Substitutions in a minibinder against a VapC45 PIN-like domain

The target is VapC45 PIN like domain-containing protein.

Target sequence: MPRTSSRTSSDRPLEFFFDRSLGKISAHRLRDAGHTVHLIADFYSDDAQQIGDSEWIAEGCRRGWALLTKDRRIRYRTDELAALTDGHLFCLADGNATLDIIAQRFLEAMPAIHRAAHRTNVGFWHVHPGGRINKMWP

Starting minibinder sequence: MKKVKLLTPEPIFSPQGGGFAWILEADGEEYWVLIEKSIDLEGYREVWLDDEDRDDLLVFYIDENAPLEEALERSIKFLQ

A model of the two together, with the target as the first chain:
Amino acid sequence: MPRTSSRTSSDRPLEFFFDRSLGKISAHRLRDAGHTVHLIADFYSDDAQQIGDSEWIAEGCRRGWALLTKDRRIRYRTDELAALTDGHLFCLADGNATLDIIAQRFLEAMPAIHRAAHRTNVGFWHVHPGGRINKMWP
Amino acid sequence: MKKVKLLTPEPIFSPQGGGFAWILEADGEEYWVLIEKSIDLEGYREVWLDDEDRDDLLVFYIDENAPLEEALERSIKFLQ
């Protein structure tokens, strides 16, 4: 049944696709806060050990999921950036974040993350302490 | 002193977001030197030395006007 634009995609809560590097504890904390989180380890066979960054990024974009990672190297790799089409990837900016801090960084930034995904076609963002995000690409 | 090999004689540039990366090798492991503009400390670049497991081994700042090679040299010395 068709729906009117009064409930556009901008009103829907985002769903998230979690890079393996973020850990299951961080995913549980986001789920406990009410967010829908998909783990690449659950999504692909063999705990996603054979899946490259280009593949999971492209899949998340096809699904309309916001992508979460701590791998800052992605934006220096042409193939991974090319996989990010019409999608949004949010990467932790603080490289020393512990597992407890990882979830806190994303949770603090959820309002900004939702705004960025609503207002842009595509982007790679850094997530900073205090709920601040900065667009790093394009 | 460990032998550190520079795998990328010229740095990799990220043209859309800015930033530079060098890749080093020591004892068969790759290390990334990431050099990015700091938004928290205006006038500085943040330098991150990461191993393949994404653990930051060294994090420091250089003046924005400093040669990028300062970041490279400090990272090499840390690995040695």

All structures and outcomes described here are computed predictions that have not been checked by measurement.

1. E36N replaces a glutamate on the binder's second strand that forms a salt bridge with target Arg75 and a hydrogen bond with target Tyr76. The sequence containing it is predicted to bind more loosely than the start. Asn36 cannot be placed reliably, but losing the negative charge beside an arginine is a plausible cause. The start remains the working design.

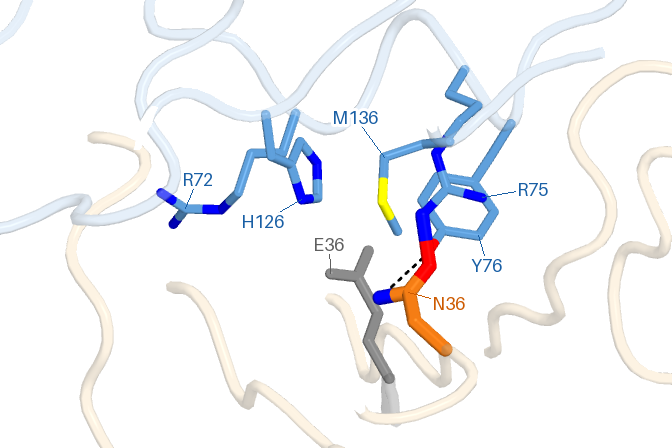
E36N near target Arg75 and Tyr76, with the old side chain in gray, the new one in orange and target residues in blue. Here and below, any dashes link polar atoms that lie close in one sampled model; the text goes by what most predictions agree on, which may be fewer bonds.

2. E46V+W48E alters the binder's third strand, where Glu46 has no lasting target contact and Trp48 rests against target Arg72. Relative to the working design, predicted binding is about unchanged. Val46 also stays clear of the target, while Glu48 pairs with target Arg72 and hydrogen-bonds to the target's Gly95 backbone. Polar contacts may roughly repay the lost aromatic packing. Neither substitution is kept.

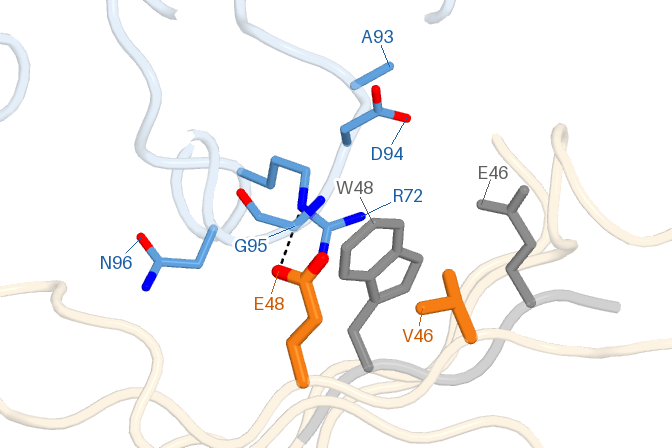
E46V+W48E, with target Arg72, Gly95 and Asn96.

3. F20A removes a ring on the binder's first strand that only grazes target Tyr76. This greatly stabilizes the modelled complex, and the mutant becomes the working design. The Ala20 backbone hydrogen-bonds to that tyrosine, and binder Val59 meets target Gly95. Alanine offers little surface itself, so the ring's bulk was probably hindering the fit.

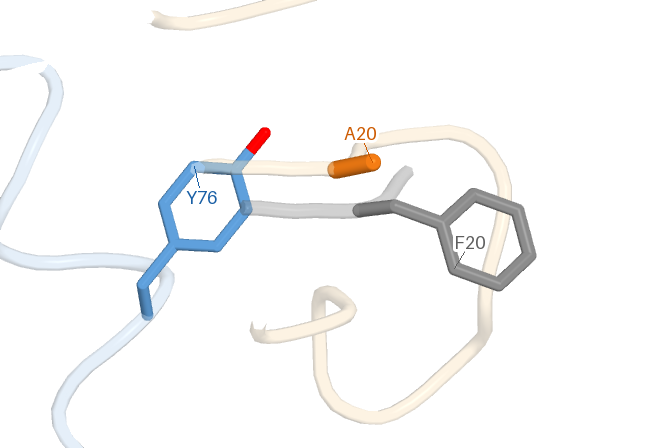
F20A, with target Tyr76.

4. F13V changes a binder loop residue that also has only glancing contact with target Tyr76. The computed verdict is strongly destabilizing for binding, so Phe13 stays. Val13 is just as peripheral, and binder Val59 leaves target Gly95. These contacts hardly explain so large a loss; perhaps phenylalanine supports the shape of the loop.

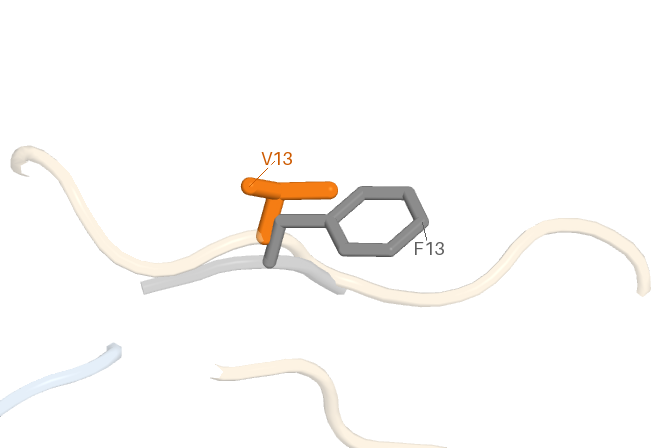
F13V, with no target residue near enough to be drawn.

5. G18D+R54N changes two binder loop positions. Gly18 has no stable contact, while Arg54 lies along target Lys70, Asp71 and Arg73, pairing with the aspartate but facing the arginine's like charge. The mutant is predicted to enhance affinity and is carried forward. Asp18 forms a salt bridge with target Arg75, and Asn54 hydrogen-bonds to target Arg73, though binder Ala20 loses its hydrogen bond. Both substitutions plausibly suit this basic surface, and their contributions cannot be separated.

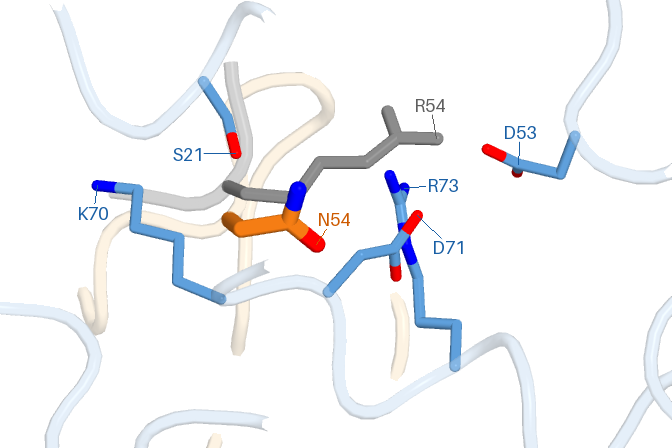
R54N, with target Lys70, Asp71 and Arg73.

6. D18N+E46R+W48S+D55K replaces the binder aspartates paired with target Arg75 and Lys70, the tryptophan against target Arg72, and the uninvolved binder Glu46. This sequence is expected to bind far more loosely and is dropped. The binder shifts on the target. Asn18 hydrogen-bonds to target Arg75 and the Met136 backbone, Ser48 brushes target Asn96, and binder Arg46 and Lys55 find no regular partner. The likely problem is the combined move toward positive charge against a basic site.

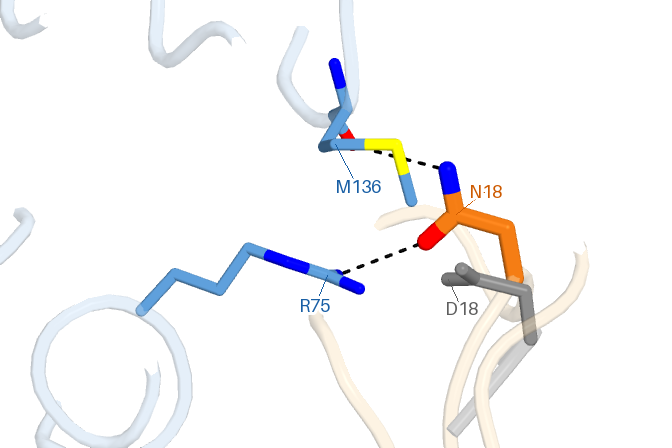
D18N, with target Arg75 and Met136.

7. F13I+Q16D alters binder Phe13, at the edge of target Tyr76, and binder Gln16, which touches target Pro138 and hydrogen-bonds to its backbone. Predicted binding deteriorates, so the working design stands. Ile13 remains marginal, and Asp16 pairs with target Arg75 while binder Asp18 loses that same bridge. Giving up the proline contact merely to exchange acids may be a poor trade, though removing Phe13 could also contribute.

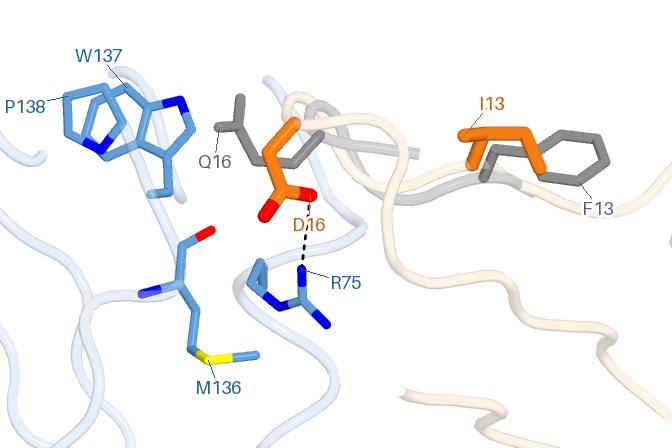
F13I+Q16D, with target Arg75, Trp137 and Pro138.

8. Q16N+D55K shortens the binder amide bonded to target Pro138 and reverses the loop charge paired with target Lys70. The pair stabilizes the modelled complex and joins the working design. Asn16 hydrogen-bonds to the target backbone at both Met136 and Pro138, while Lys55 only skims target Gly95 and Asn96. A better-placed amide may outweigh the lost salt bridge, but neither substitution is tested alone.

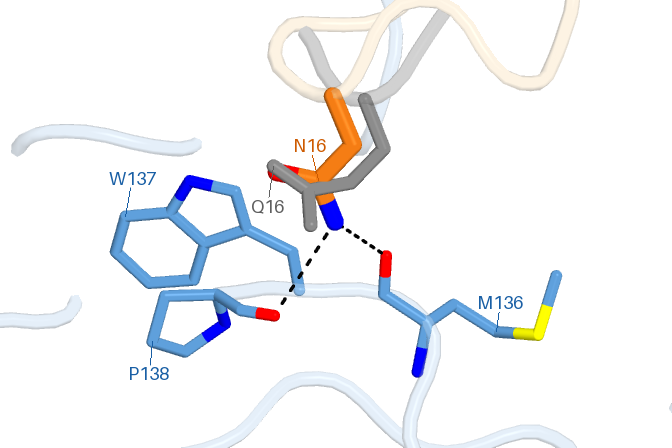
Q16N, with target Met136, Trp137 and Pro138.

9. S14E+I39P involves two binder loop residues: Ser14 hydrogen-bonds to target Arg75 and leans on Tyr76, and Ile39 contacts target His128. The prediction is roughly neutral for binding, and the pair is not kept. Pro39 retains the histidine contact. Glu14 forms a salt bridge with target Arg75 as binder Asp18 loses its own, so gain and loss probably cancel.

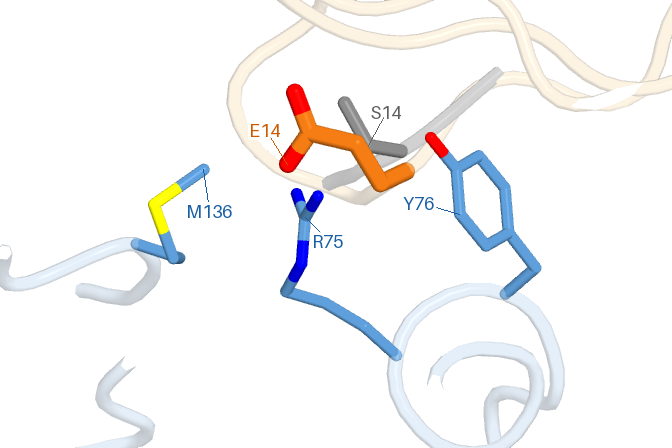
S14E, with target Arg75 and Tyr76.

10. P15E+W48S+N54S+D56E spans the interface. Binder Pro15 contacts target Arg75, Leu81 and Trp137, and binder Trp48 covers target Arg72. Binder Asn54 meets target Asp71 and Arg73, while binder Asp56 hydrogen-bonds with target Gly95 and Asn96. The set is predicted to roughly preserve affinity and is not adopted. Glu15 hydrogen-bonds to target Trp137, Ser48 and Glu56 engage target Arg72, and Ser54 touches target Lys70. These gains may be offset by reduced packing and the lost bond from binder Asn16 to target Pro138.

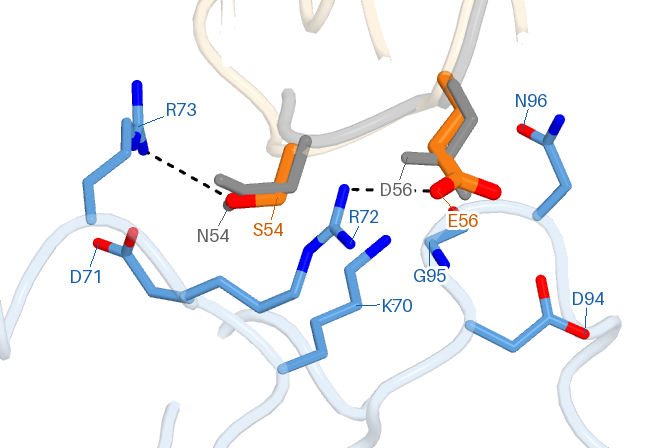
N54S+D56E, with target Lys70, Arg72, Gly95 and Asn96.

11. N16D+W32F changes the binder amide that holds the target's Met136 and Pro138 backbone, and a second-strand tryptophan lying across target Arg73, Tyr76 and Arg77. The resulting sequence is predicted to bind much more weakly and is discarded. Asp16 pairs with target Arg75 instead, and Phe32 reaches only target Arg73. Both may cost something: a carboxylate cannot donate hydrogen bonds to backbone carbonyls, and the smaller ring covers less surface.

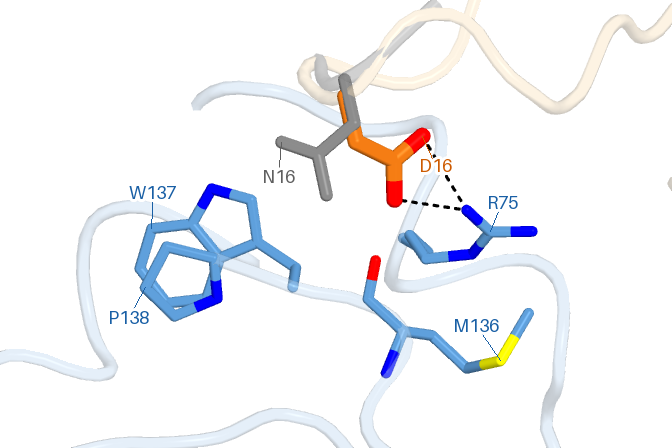
N16D, with target Arg75, Met136 and Pro138.

12. F13W+D18I+A20H+D56T enlarges two binder residues on the fringe of target Tyr76 and removes two acids, one paired with target Arg75 and one beside target Gly95 and Asn96. Computed binding deteriorates sharply, and nothing is kept. Trp13 remains peripheral, Ile18 cannot form the salt bridge, the His20 backbone bonds to target Tyr76, and Thr56 hydrogen-bonds to target Arg72. Lost negative charge and renewed bulk at binder position 20 are both plausible causes.

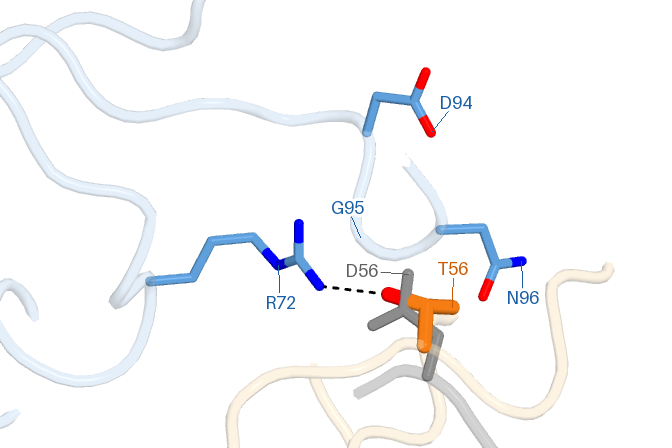
D56T, with target Arg72, Gly95 and Asn96.

13. S14D+L34F+E36D+W48S changes the center of the interface. Binder Ser14 and Glu36 each contact target Arg75 and Tyr76, binder Leu34 sits against target Arg72 and Tyr76, and binder Trp48 also meets Arg72. The set stabilizes the predicted complex and becomes the working design. Asp14 and Asp36 both pair with target Arg75, although binder Asp18 lets go of it. Phe34 extends the packing to target Arg73, while Ser48 scarcely reaches the target. Short acids and a broader ring probably fit this arginine-rich helix well, but no single substitution can take the credit.

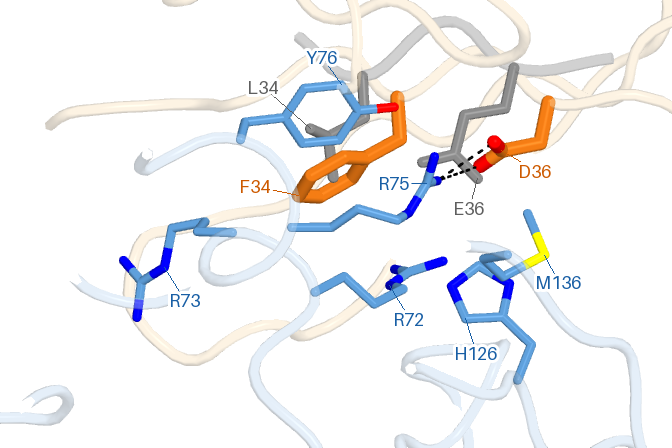
L34F+E36D, with target Arg72, Arg73, Arg75 and Tyr76.

14. D14M+D36Q neutralizes both binder acids paired with target Arg75. The modelled verdict is destabilizing for binding, so the aspartates stay. Met14 lies against target Arg75 and Trp137, Gln36 touches target Met136, and binder Pro15 loses its hold on target Leu81 and Trp137. The new packing apparently cannot replace the charge pairing, even with added backbone hydrogen bonds from binder Asp18.

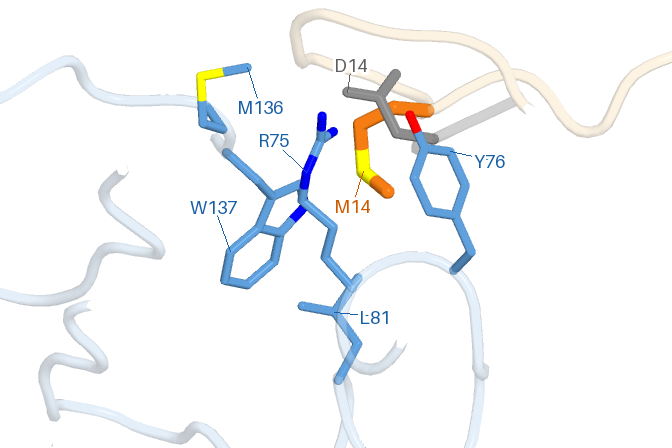
D14M, with target Arg75, Leu81 and Trp137.

15. E52N changes a binder loop residue whose backbone hydrogen-bonds to target Arg73. It is predicted to leave affinity about where it was and is not carried forward. Asn52 also hydrogen-bonds to that arginine. The glutamate made no salt bridge, which may be why its charge is dispensable.

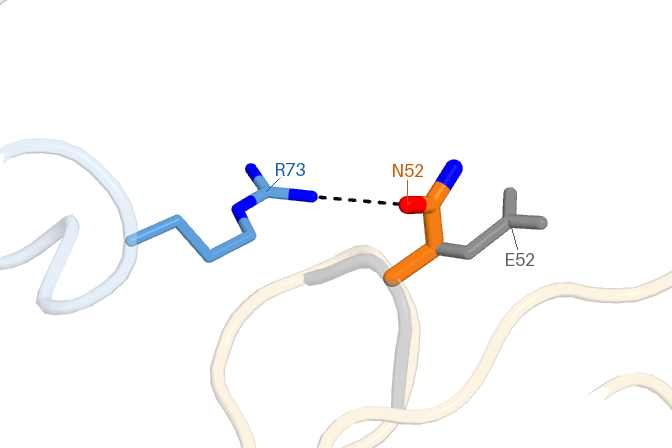
E52N, with target Arg73.

16. N54E+D56W replaces binder Asn54, now only loosely touching the target, and binder Asp56, which pairs with target Arg72 and lies along Gly95 and Asn96. This sequence is expected to bind about as tightly as the working design, which is retained. Glu54 forms salt bridges with target Lys70 and Arg73 but approaches the target's acidic Asp71. Trp56 spreads over target Arg72 and Ala93 through Asn96, keeping a backbone hydrogen bond. Repulsion and the lost Arg72 bridge may cancel these gains.

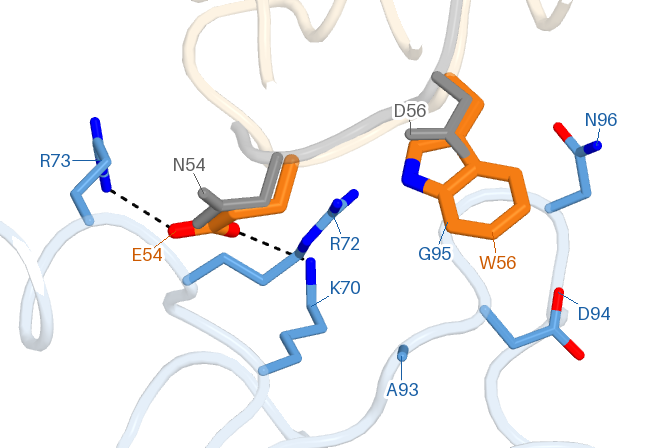
N54E+D56W, with target Lys70, Arg72, Arg73 and Gly95.

The best design overall is mutant 13, which carries S14D+Q16N+G18D+F20A+L34F+E36D+W48S+R54N+D55K. It is predicted to bind far better than the start, with a confidently modelled interface.

Final sequence: MKKVKLLTPEPIFDPNGDGAAWILEADGEEYWVFIDKSIDLEGYREVSLDDEDNKDLLVFYIDENAPLEEALERSIKFLQ

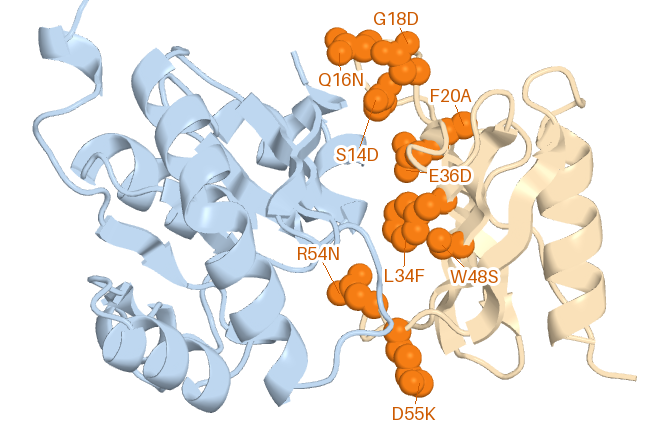
The final complex, with the target in pale blue, the binder in pale orange and side chains that differ from the start as orange spheres.

The predictions favor a binder that packs around target Tyr76 and offers acids to the nearby arginines. Binder Ile12, Ala21, Trp32 and Phe34 supply the packing, with large aromatics at the last two positions. Binder Asp14 and Asp36 pair with target Arg75, binder Asp50 and Asp56 with target Arg72, and binder Asp40 with target Arg132. The models also prefer a small residue at binder position 20, phenylalanine at 13 despite its slight contact, and a neutral amide at 16 to bond with the target's backbone.

The changes to avoid are neutralizing binder position 36 and putting valine at 13. Combinations that place an acid at 16, shrink Trp32 or add substantial positive charge are also disfavored. Extra salt bridges bring little predicted benefit when they displace existing contacts.